Shaping a nanobody against a plant peptidase A1 protein

The target is a peptidase A1 domain-containing protein from the flowering plant group Mesangiospermae. The sequence used here may represent just one domain of it.

Target sequence: MGHFICYPPIELDVMSILSYTPLLQHPTTPDYYISVNAISINGEGRHFDGLGHGGVKLSTMVPYTTLRSHIYRSFLKNFVKATRGIPRAKRVKPFDLCLKTRTLGWTRVGLPVPQIDLELANGKNRTIFGANSMKKVSDNVACLAFVDGGKRAEQAVVIGSYQMENNFFLFDLVESRLGFSSSLFFVRTTCANFNFTSTL

The binder is a nanobody, whose three variable loops, CDR1 to CDR3, rise from a conserved framework.

Starting design: QVQLVESGGGLVQPGGSLRLSCVDSRSISGFHRHNWYRQAPGKERELVAALSKSGKTHYADSVKGRFTISRDNAKNTVYLQMRDLKPEDTAVYYCNLRIYKGGAEDPWGQGTQVTVSS

In silico complex, binder last:
């Protein structure tokens, strides 16, 4: 006998939970970009110089976020450091860091790994939790779902579709801005009966 | 509840100097990144300087060599020393703490106006 608590005490207005950052569109292709100051783990991360509109691309065509090699190495080093207490597993291509998950619990937003922050140019942050950062590859193994994009990658960062799953995105082309939510798991969207209308 | 208070803004001639202060009601040394942002009229807010919890600094290209971020642990204060100020530095300057918690809002100050008039 279990008691499931999925009671919507207040209407959820999805627009009220969005944060916004400027959205750039490529002048000749249907590509979209944002400006990112840093990718960090527990406040450790490298600030990016000169990212302009070509620095961070949003893509539905690739599954996993790719990072130009020097950014990737710094990112991986920081994540390895932040997860020292978690047993490692054999690497599973295309991933370089895999963790044994047998002794880990699961949170509402996935495995209890350090969050990854996209520190946006305007001071807003997009946070990536275990549900979007760790790809389960077997019953007891999950891997960091970020990949090396190479030394000569055109963009420093290409945000892949896995990092966008279960987050709400609004492409506001009229105002040239990207609306984004934190993980929808925090706002209990898995209770499908929430009303997504404005109440204010 | 974290409170941040900026001060030290004002009107200054080109080439002048100002030192901005950001006082934090909590101990700020060693636990959080501190940032200074600015927002000029009609523009998006932009990062000016960052000071990591380990003491590493970062500066926007437009202020490198002119601005210095530092902190005084005894006073729970972060400073932005601005030298060789230019009209394009005119903006409201905000300090912020980068809190590394999921979903939590980073605390921001109310801002201090810096005006560099020719």

Residues are numbered sequentially along each chain, not by an antibody scheme. The site on the target consists mostly of strands and loops. It includes the acidic strand residues Asp117 and Glu119, a loop running from Asn42 to His47, and a stretch from Asn122 to Asn125.

All structures and binding outcomes here are computed predictions, and none has been checked by experiment. Each step applies its mutations to the best design so far and is judged against that design.

Step 1. The binder receives histidine in place of both Arg33 in CDR1 and Tyr100 in CDR3. Arg33 forms a salt bridge with target Glu119, lies against His47 and hydrogen-bonds to the Gly43 backbone, while Tyr100 rests on target Asn42 and Gly43. The pair is expected to reduce affinity greatly and is dropped. No reliable binding pose emerges, perhaps because histidine, shorter and mostly neutral, cannot replace arginine's charged reach.

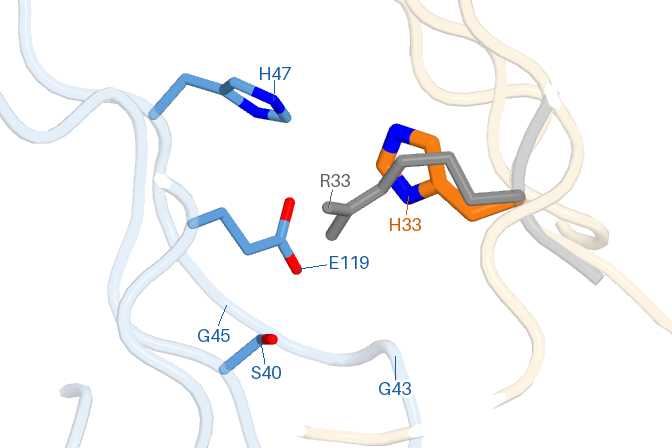
Histidine (orange) in place of binder Arg33 (gray), overlaid on the earlier pose near target Gly43, His47 and Glu119 (blue). In every panel, a dashed line is a polar contact in that particular model; the text counts only contacts that most of the models share.

Step 2. CDR3 takes lysine in place of Arg98 and isoleucine in place of Tyr100. The arginine makes salt bridges to target Asp117 and Glu119, and the tyrosine touches Asn42 and Gly43. This variant is superior by the score and becomes the best design so far. Lys98 keeps the Asp117 bridge and lies against target Gly43 and Glu119, while Ile100 has no lasting contact. Binder His32 now reaches Gly43 and the Asn42 backbone. Removing the bulky ring may let CDR1 approach this loop, though the two mutations cannot be separated.

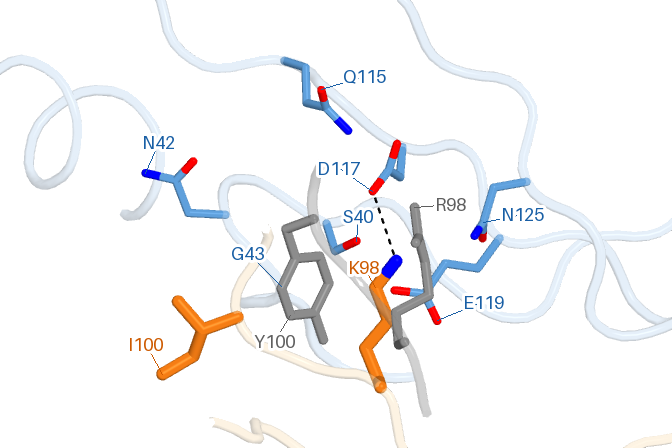
Lysine and isoleucine in place of binder Arg98 and Tyr100, with target Asn42, Gly43, Asp117 and Glu119.

Step 3. Glutamine goes in place of binder Arg33, and proline in place of Ala50 in CDR2. Arg33 engages target Gly43, His47 and Glu119, whereas Ala50 only grazes His47. By the score the result is far inferior, so neither is kept. The complex cannot be modelled with confidence. Glutamine lacks the charge for a salt bridge, and proline may distort the start of CDR2.

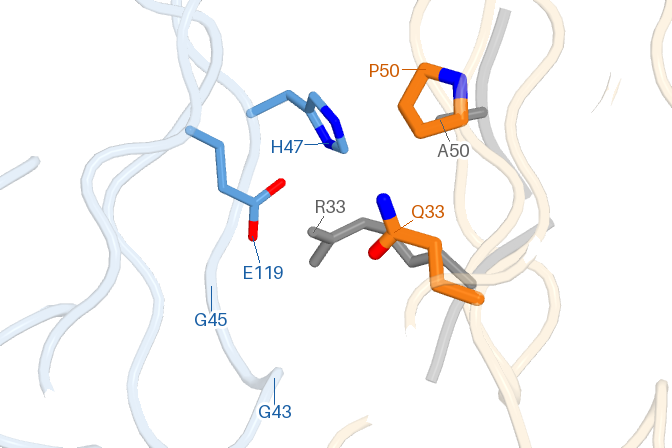
Glutamine and proline in place of binder Arg33 and Ala50, overlaid on the earlier pose near target His47 and Glu119.

Step 4. This step puts tyrosine in place of binder Arg33 and arginine in place of Asp106 in CDR3. Arg33 still holds target Gly43, His47 and Glu119, and Asp106 brushes Asn125. A large reduction in affinity is expected, and the variant is set aside. It has no dependable pose to inspect, but a neutral ring is plausibly a poor substitute for a positive charge beside Glu119.

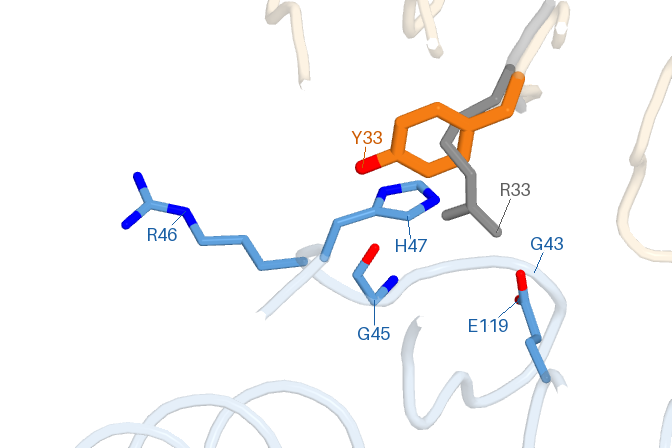
Tyrosine in place of binder Arg33, overlaid on the earlier pose near target Gly43, His47 and Glu119.

Step 5. CDR2 gets tyrosine in place of Ser52, which has no stable contact, and glycine in place of Lys56, which skims target Arg46. Together they are expected to enhance affinity, and both carry forward. Tyr52 lies against target Arg46 and hydrogen-bonds to both the backbone and side chain of His47, while Gly56 makes no lasting contact. Framework Arg45 settles against target Asn122, and binder Arg33 loses its bond to Gly43. The likeliest source of the gain is tyrosine, whose ring and hydroxyl reach farther than serine can.

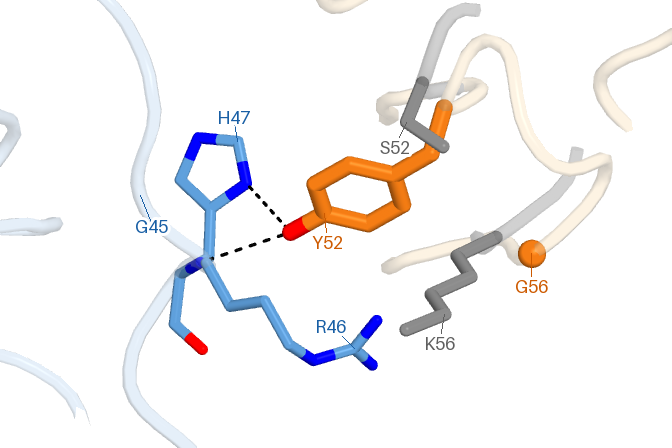
Tyrosine and glycine in place of binder Ser52 and Lys56, with target Gly45, Arg46 and His47.

Step 6. The mutations are asparagine in place of Phe31 in CDR1 and, in CDR3, arginine in place of Gly102 and phenylalanine in place of Gly103. None of the old residues touches the target consistently. The trio proves superior by the score and gives the new best design so far. Phe103 nestles against target Val109, Phe129 and Phe186, and its backbone hydrogen-bonds to Gln115. Arg102 only grazes target Pro112, Val113 and Gln115, and Asn31 has no steady partner. Elsewhere, binder Lys53 gains a salt bridge to target Glu44, Arg33 and Tyr52 add contacts with His47, and His32 lets go of that loop. Covering a hydrophobic patch with an aromatic ring probably helps, although no step tests it alone.

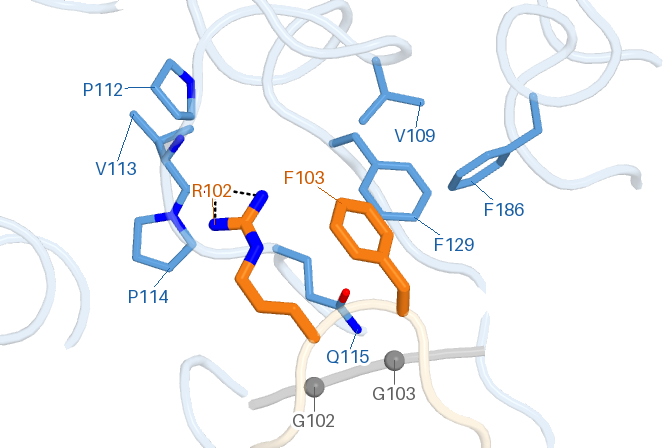
Arginine and phenylalanine in place of binder Gly102 and Gly103, with the old binder overlaid on the new pose near target Val109, Gln115, Phe129 and Phe186.

Step 7. Asparagine is tried in place of binder Arg33, with histidine in place of Tyr52. Both old residues hydrogen-bond to target His47; the arginine also pairs with Glu119, and the tyrosine leans on Arg46. The change is expected to reduce affinity sharply and is discarded. No convincing pose is found, possibly because two holds on His47 are disturbed along with the salt bridge.

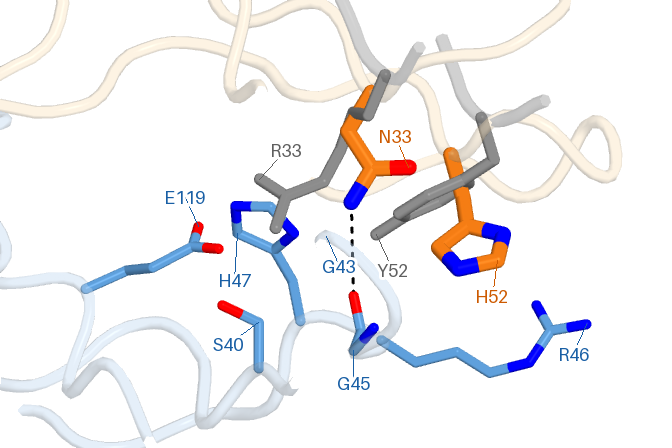
Asparagine and histidine in place of binder Arg33 and Tyr52, with target Arg46, His47 and Glu119.

Step 8. Two starting residues return to the binder: serine in place of Tyr52 and glycine in place of Arg102. Tyr52 engages target Arg46 and His47, while Arg102 lightly touches Pro112, Val113 and Gln115. The score rates this far inferior, so tyrosine and arginine stay. Ser52 has no stable contact, Gly102 merely brushes target Gln115 and Phe129, and framework Arg45 loses its packing against Asn122. Since the tyrosine makes much fuller contact than Arg102, its removal seems the likelier cause.

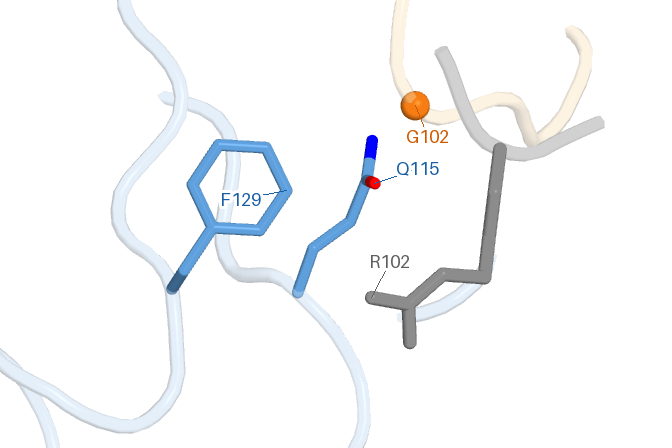
Glycine in place of binder Arg102, with the old binder overlaid on the new pose near target Gln115 and Phe129.

Step 9. The binder takes tyrosine in place of Ser54 in CDR2, and asparagine in place of both Lys98 and Phe103. Ser54 grazes target Arg46. Lys98 bridges to Asp117, hydrogen-bonds to Asn125 and touches Gly43 and Glu119, and Phe103 covers the hydrophobic patch. Affinity is expected to be greatly reduced, and nothing is retained. The pose is uncertain, but small, neutral asparagine probably replaces neither the lysine's charge nor the ring's nonpolar surface.

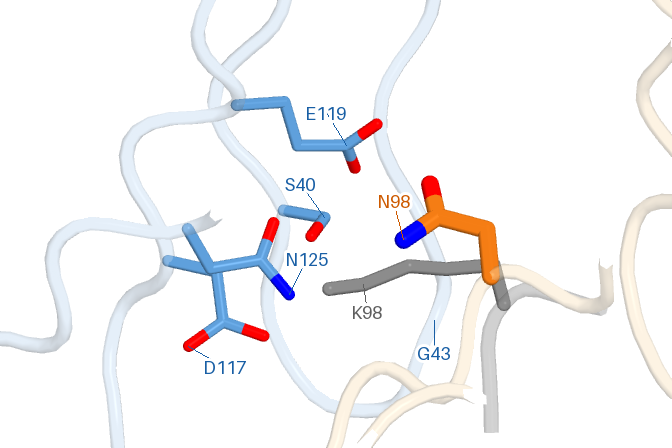
Asparagine in place of binder Lys98, overlaid on the earlier pose near target Asp117, Glu119 and Asn125.

Step 10. Next come leucine in place of binder Arg33, arginine in place of Lys53 and glycine in place of Ser54. On the target, Arg33 holds His47 and Glu119, Lys53 pairs with Glu44, and Ser54 skims Arg46. Far inferior by the score, this variant is left behind. It yields no trustworthy pose. Position 53 stays positive, so suspicion falls mainly on leucine, whose side chain offers neither charge nor hydrogen bonds.

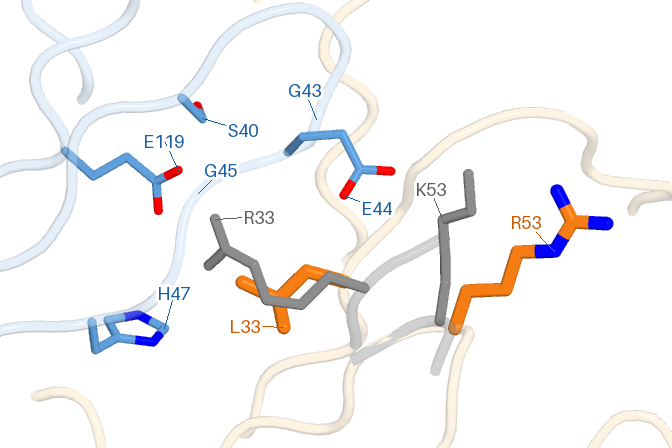
Leucine and arginine in place of binder Arg33 and Lys53, overlaid on the earlier pose near target Glu44, His47 and Glu119.

Step 11. Tyrosine goes in place of Asn35 in CDR1, and methionine in place of Ile100 in CDR3. Asn35 only just reaches target His47, and Ile100 rests on Asn42. The pair is expected to reduce affinity substantially and is not adopted. Tyr35 touches target His47 and hydrogen-bonds to Glu119, while Met100 lies across Gly43, Asp117 and Glu119, with a backbone bond to Gln115. However, binder Lys98 loses its Asp117 salt bridge, and Arg33 its packing against His47. The newcomers may be crowding out interactions worth more than those they add.

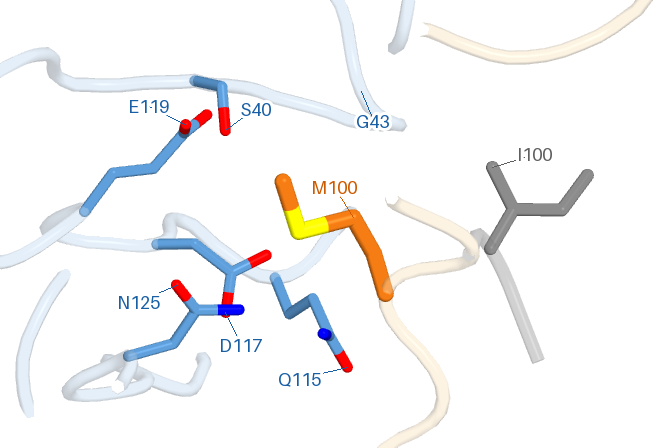
Methionine in place of binder Ile100, with the old binder overlaid on the new pose near target Gly43, Gln115, Asp117 and Glu119.

Step 12. This variant has leucine in place of binder Tyr52, the partner of target Arg46 and His47, and lysine in place of Ile100, which touches target Asn42. It is inferior by the score, and the best design so far stands. Leu52 only brushes target Gly45 and His47, Lys100 keeps the Asn42 contact, and binder Lys98 again parts from Asp117. Losing the tyrosine's hydrogen bonds, the salt bridge or both could explain the decline.

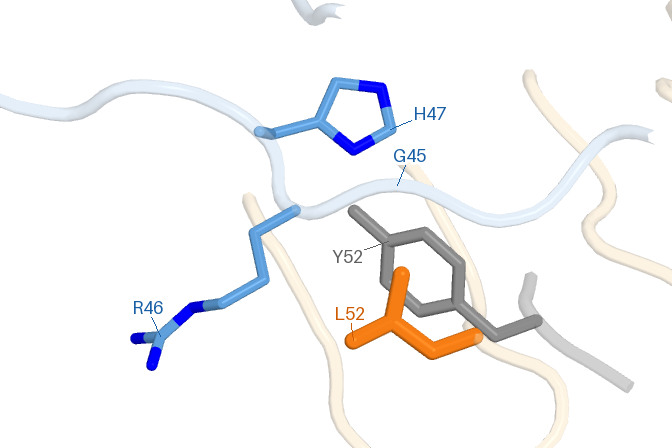
Leucine in place of binder Tyr52, with target Gly45, Arg46 and His47.

Step 13. The binder gets asparagine in place of Arg33, histidine in place of Lys98 and tyrosine in place of Phe103. The old residues engage, respectively, the target's His47 and Glu119, its acidic pair and Asn125, and its hydrophobic patch. Much reduced affinity is expected, so all three are rejected. No reliable pose results. Both salt bridges to the acidic strand are presumably gone, which makes the added hydroxyl at position 103 impossible to judge.

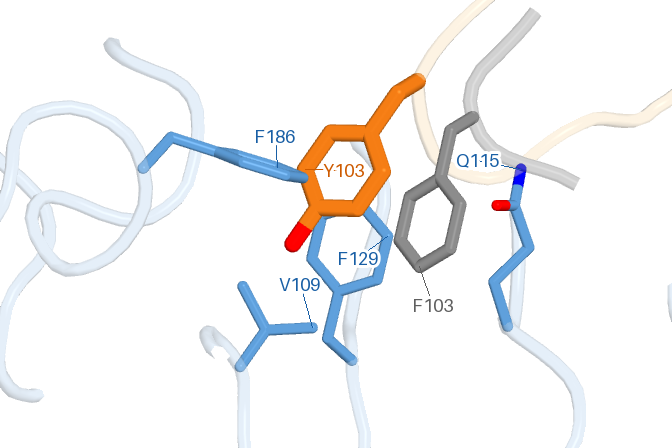
Tyrosine in place of binder Phe103, overlaid on the earlier pose near target Val109, Phe129 and Phe186.

Step 14. Proline is put in place of binder Ala50, asparagine in place of Tyr52 and leucine in place of Arg102. Tyr52 holds target Arg46 and His47, while Ala50 grazes His47 and Arg102 skims Pro112, Val113 and Gln115. The combination comes out far inferior by the score and goes no further. Its placement on the target is unresolved. A stiffened backbone and a missing ring may together undo CDR2's fit.

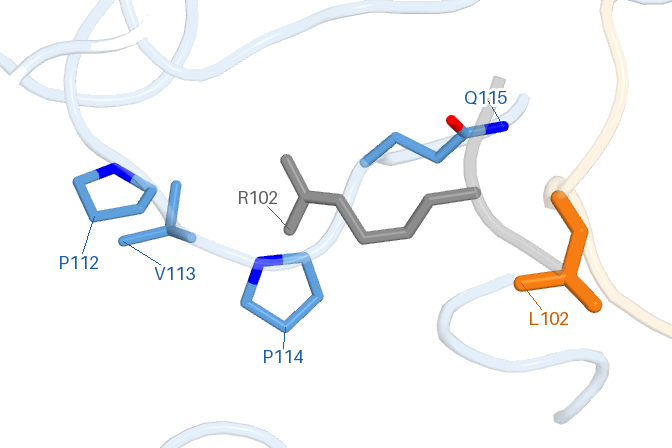
Leucine in place of binder Arg102, overlaid on the earlier pose near target Pro112, Val113 and Gln115.

Step 15. The mutations are threonine in place of binder Arg33, glutamine in place of His58 in CDR2 and histidine in place of Ile100. Arg33 engages target His47 and Glu119, His58 lies against His47, and Ile100 touches Asn42. They are expected to reduce affinity greatly and are not kept. Thr33 scarcely reaches target Gly43, Gln58 touches His47 and bonds to its backbone, and His100 hydrogen-bonds to Asp117 and Glu119. Binder Lys98 loses Asp117, so the new hydrogen bonds apparently fail to repay two lost salt bridges.

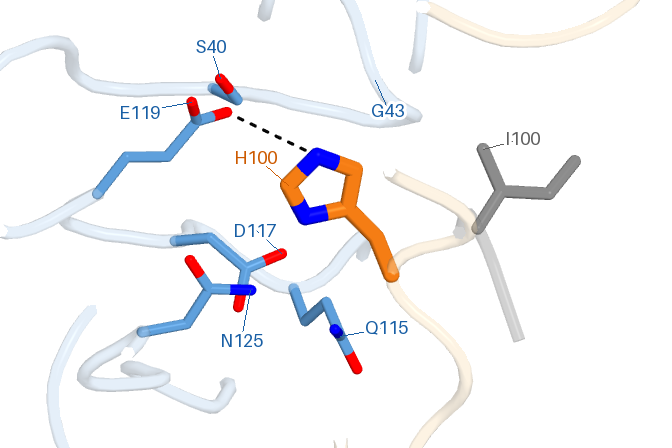
Histidine in place of binder Ile100, with the old binder overlaid on the new pose near target Gly43, Asp117 and Glu119.

The best design overall is the one from step 6, which also carries the mutations of steps 2 and 5. It differs from the start by Asn31, Tyr52, Gly56, Lys98, Ile100, Arg102 and Phe103. It is far superior to the start by the score, and its interface is predicted with confidence.

Final design: QVQLVESGGGLVQPGGSLRLSCVDSRSISGNHRHNWYRQAPGKERELVAALYKSGGTHYADSVKGRFTISRDNAKNTVYLQMRDLKPEDTAVYYCNLKIIKRFAEDPWGQGTQVTVSS

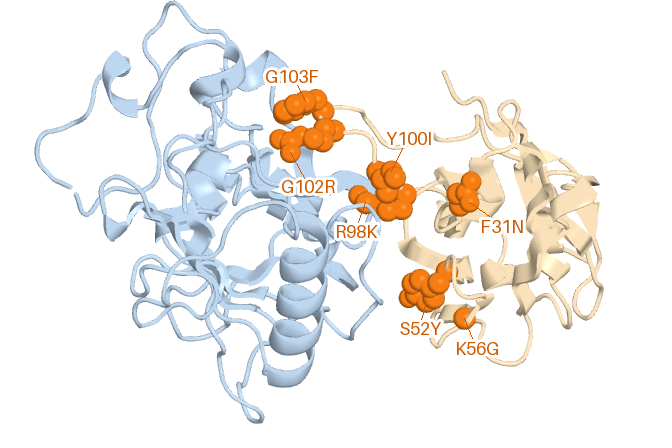
The whole final complex, with the target pale blue, the binder pale orange and the side chains that differ from the start as orange spheres.

Against this target, the predictions favor long, positive side chains facing its acids: binder Arg33 at Glu119, Lys98 at Asp117 and Lys53 at Glu44. Every variant lacking Arg33 is far inferior by the score, although each carries other mutations too. They also favor two aromatic residues on the binder: Tyr52, with a ring for target Arg46 and hydrogen bonds for His47, and Phe103, with a nonpolar face for Val109, Phe129 and Phe186. Framework Tyr37, Arg45 and Trp108, never varied here, support the interface around target Asn122 and Gly123.

The predictions argue against neutral replacements for binder Arg33 or Lys98 and against giving up Tyr52. Proline at position 50 is suspect, though never tested alone. Isoleucine is the favored choice at position 100, since the variants with methionine, lysine or histidine there that yield a pose all lose the bridge from Lys98 to target Asp117. Extra contacts around the acidic strand seem a poor trade when they cost its salt bridges.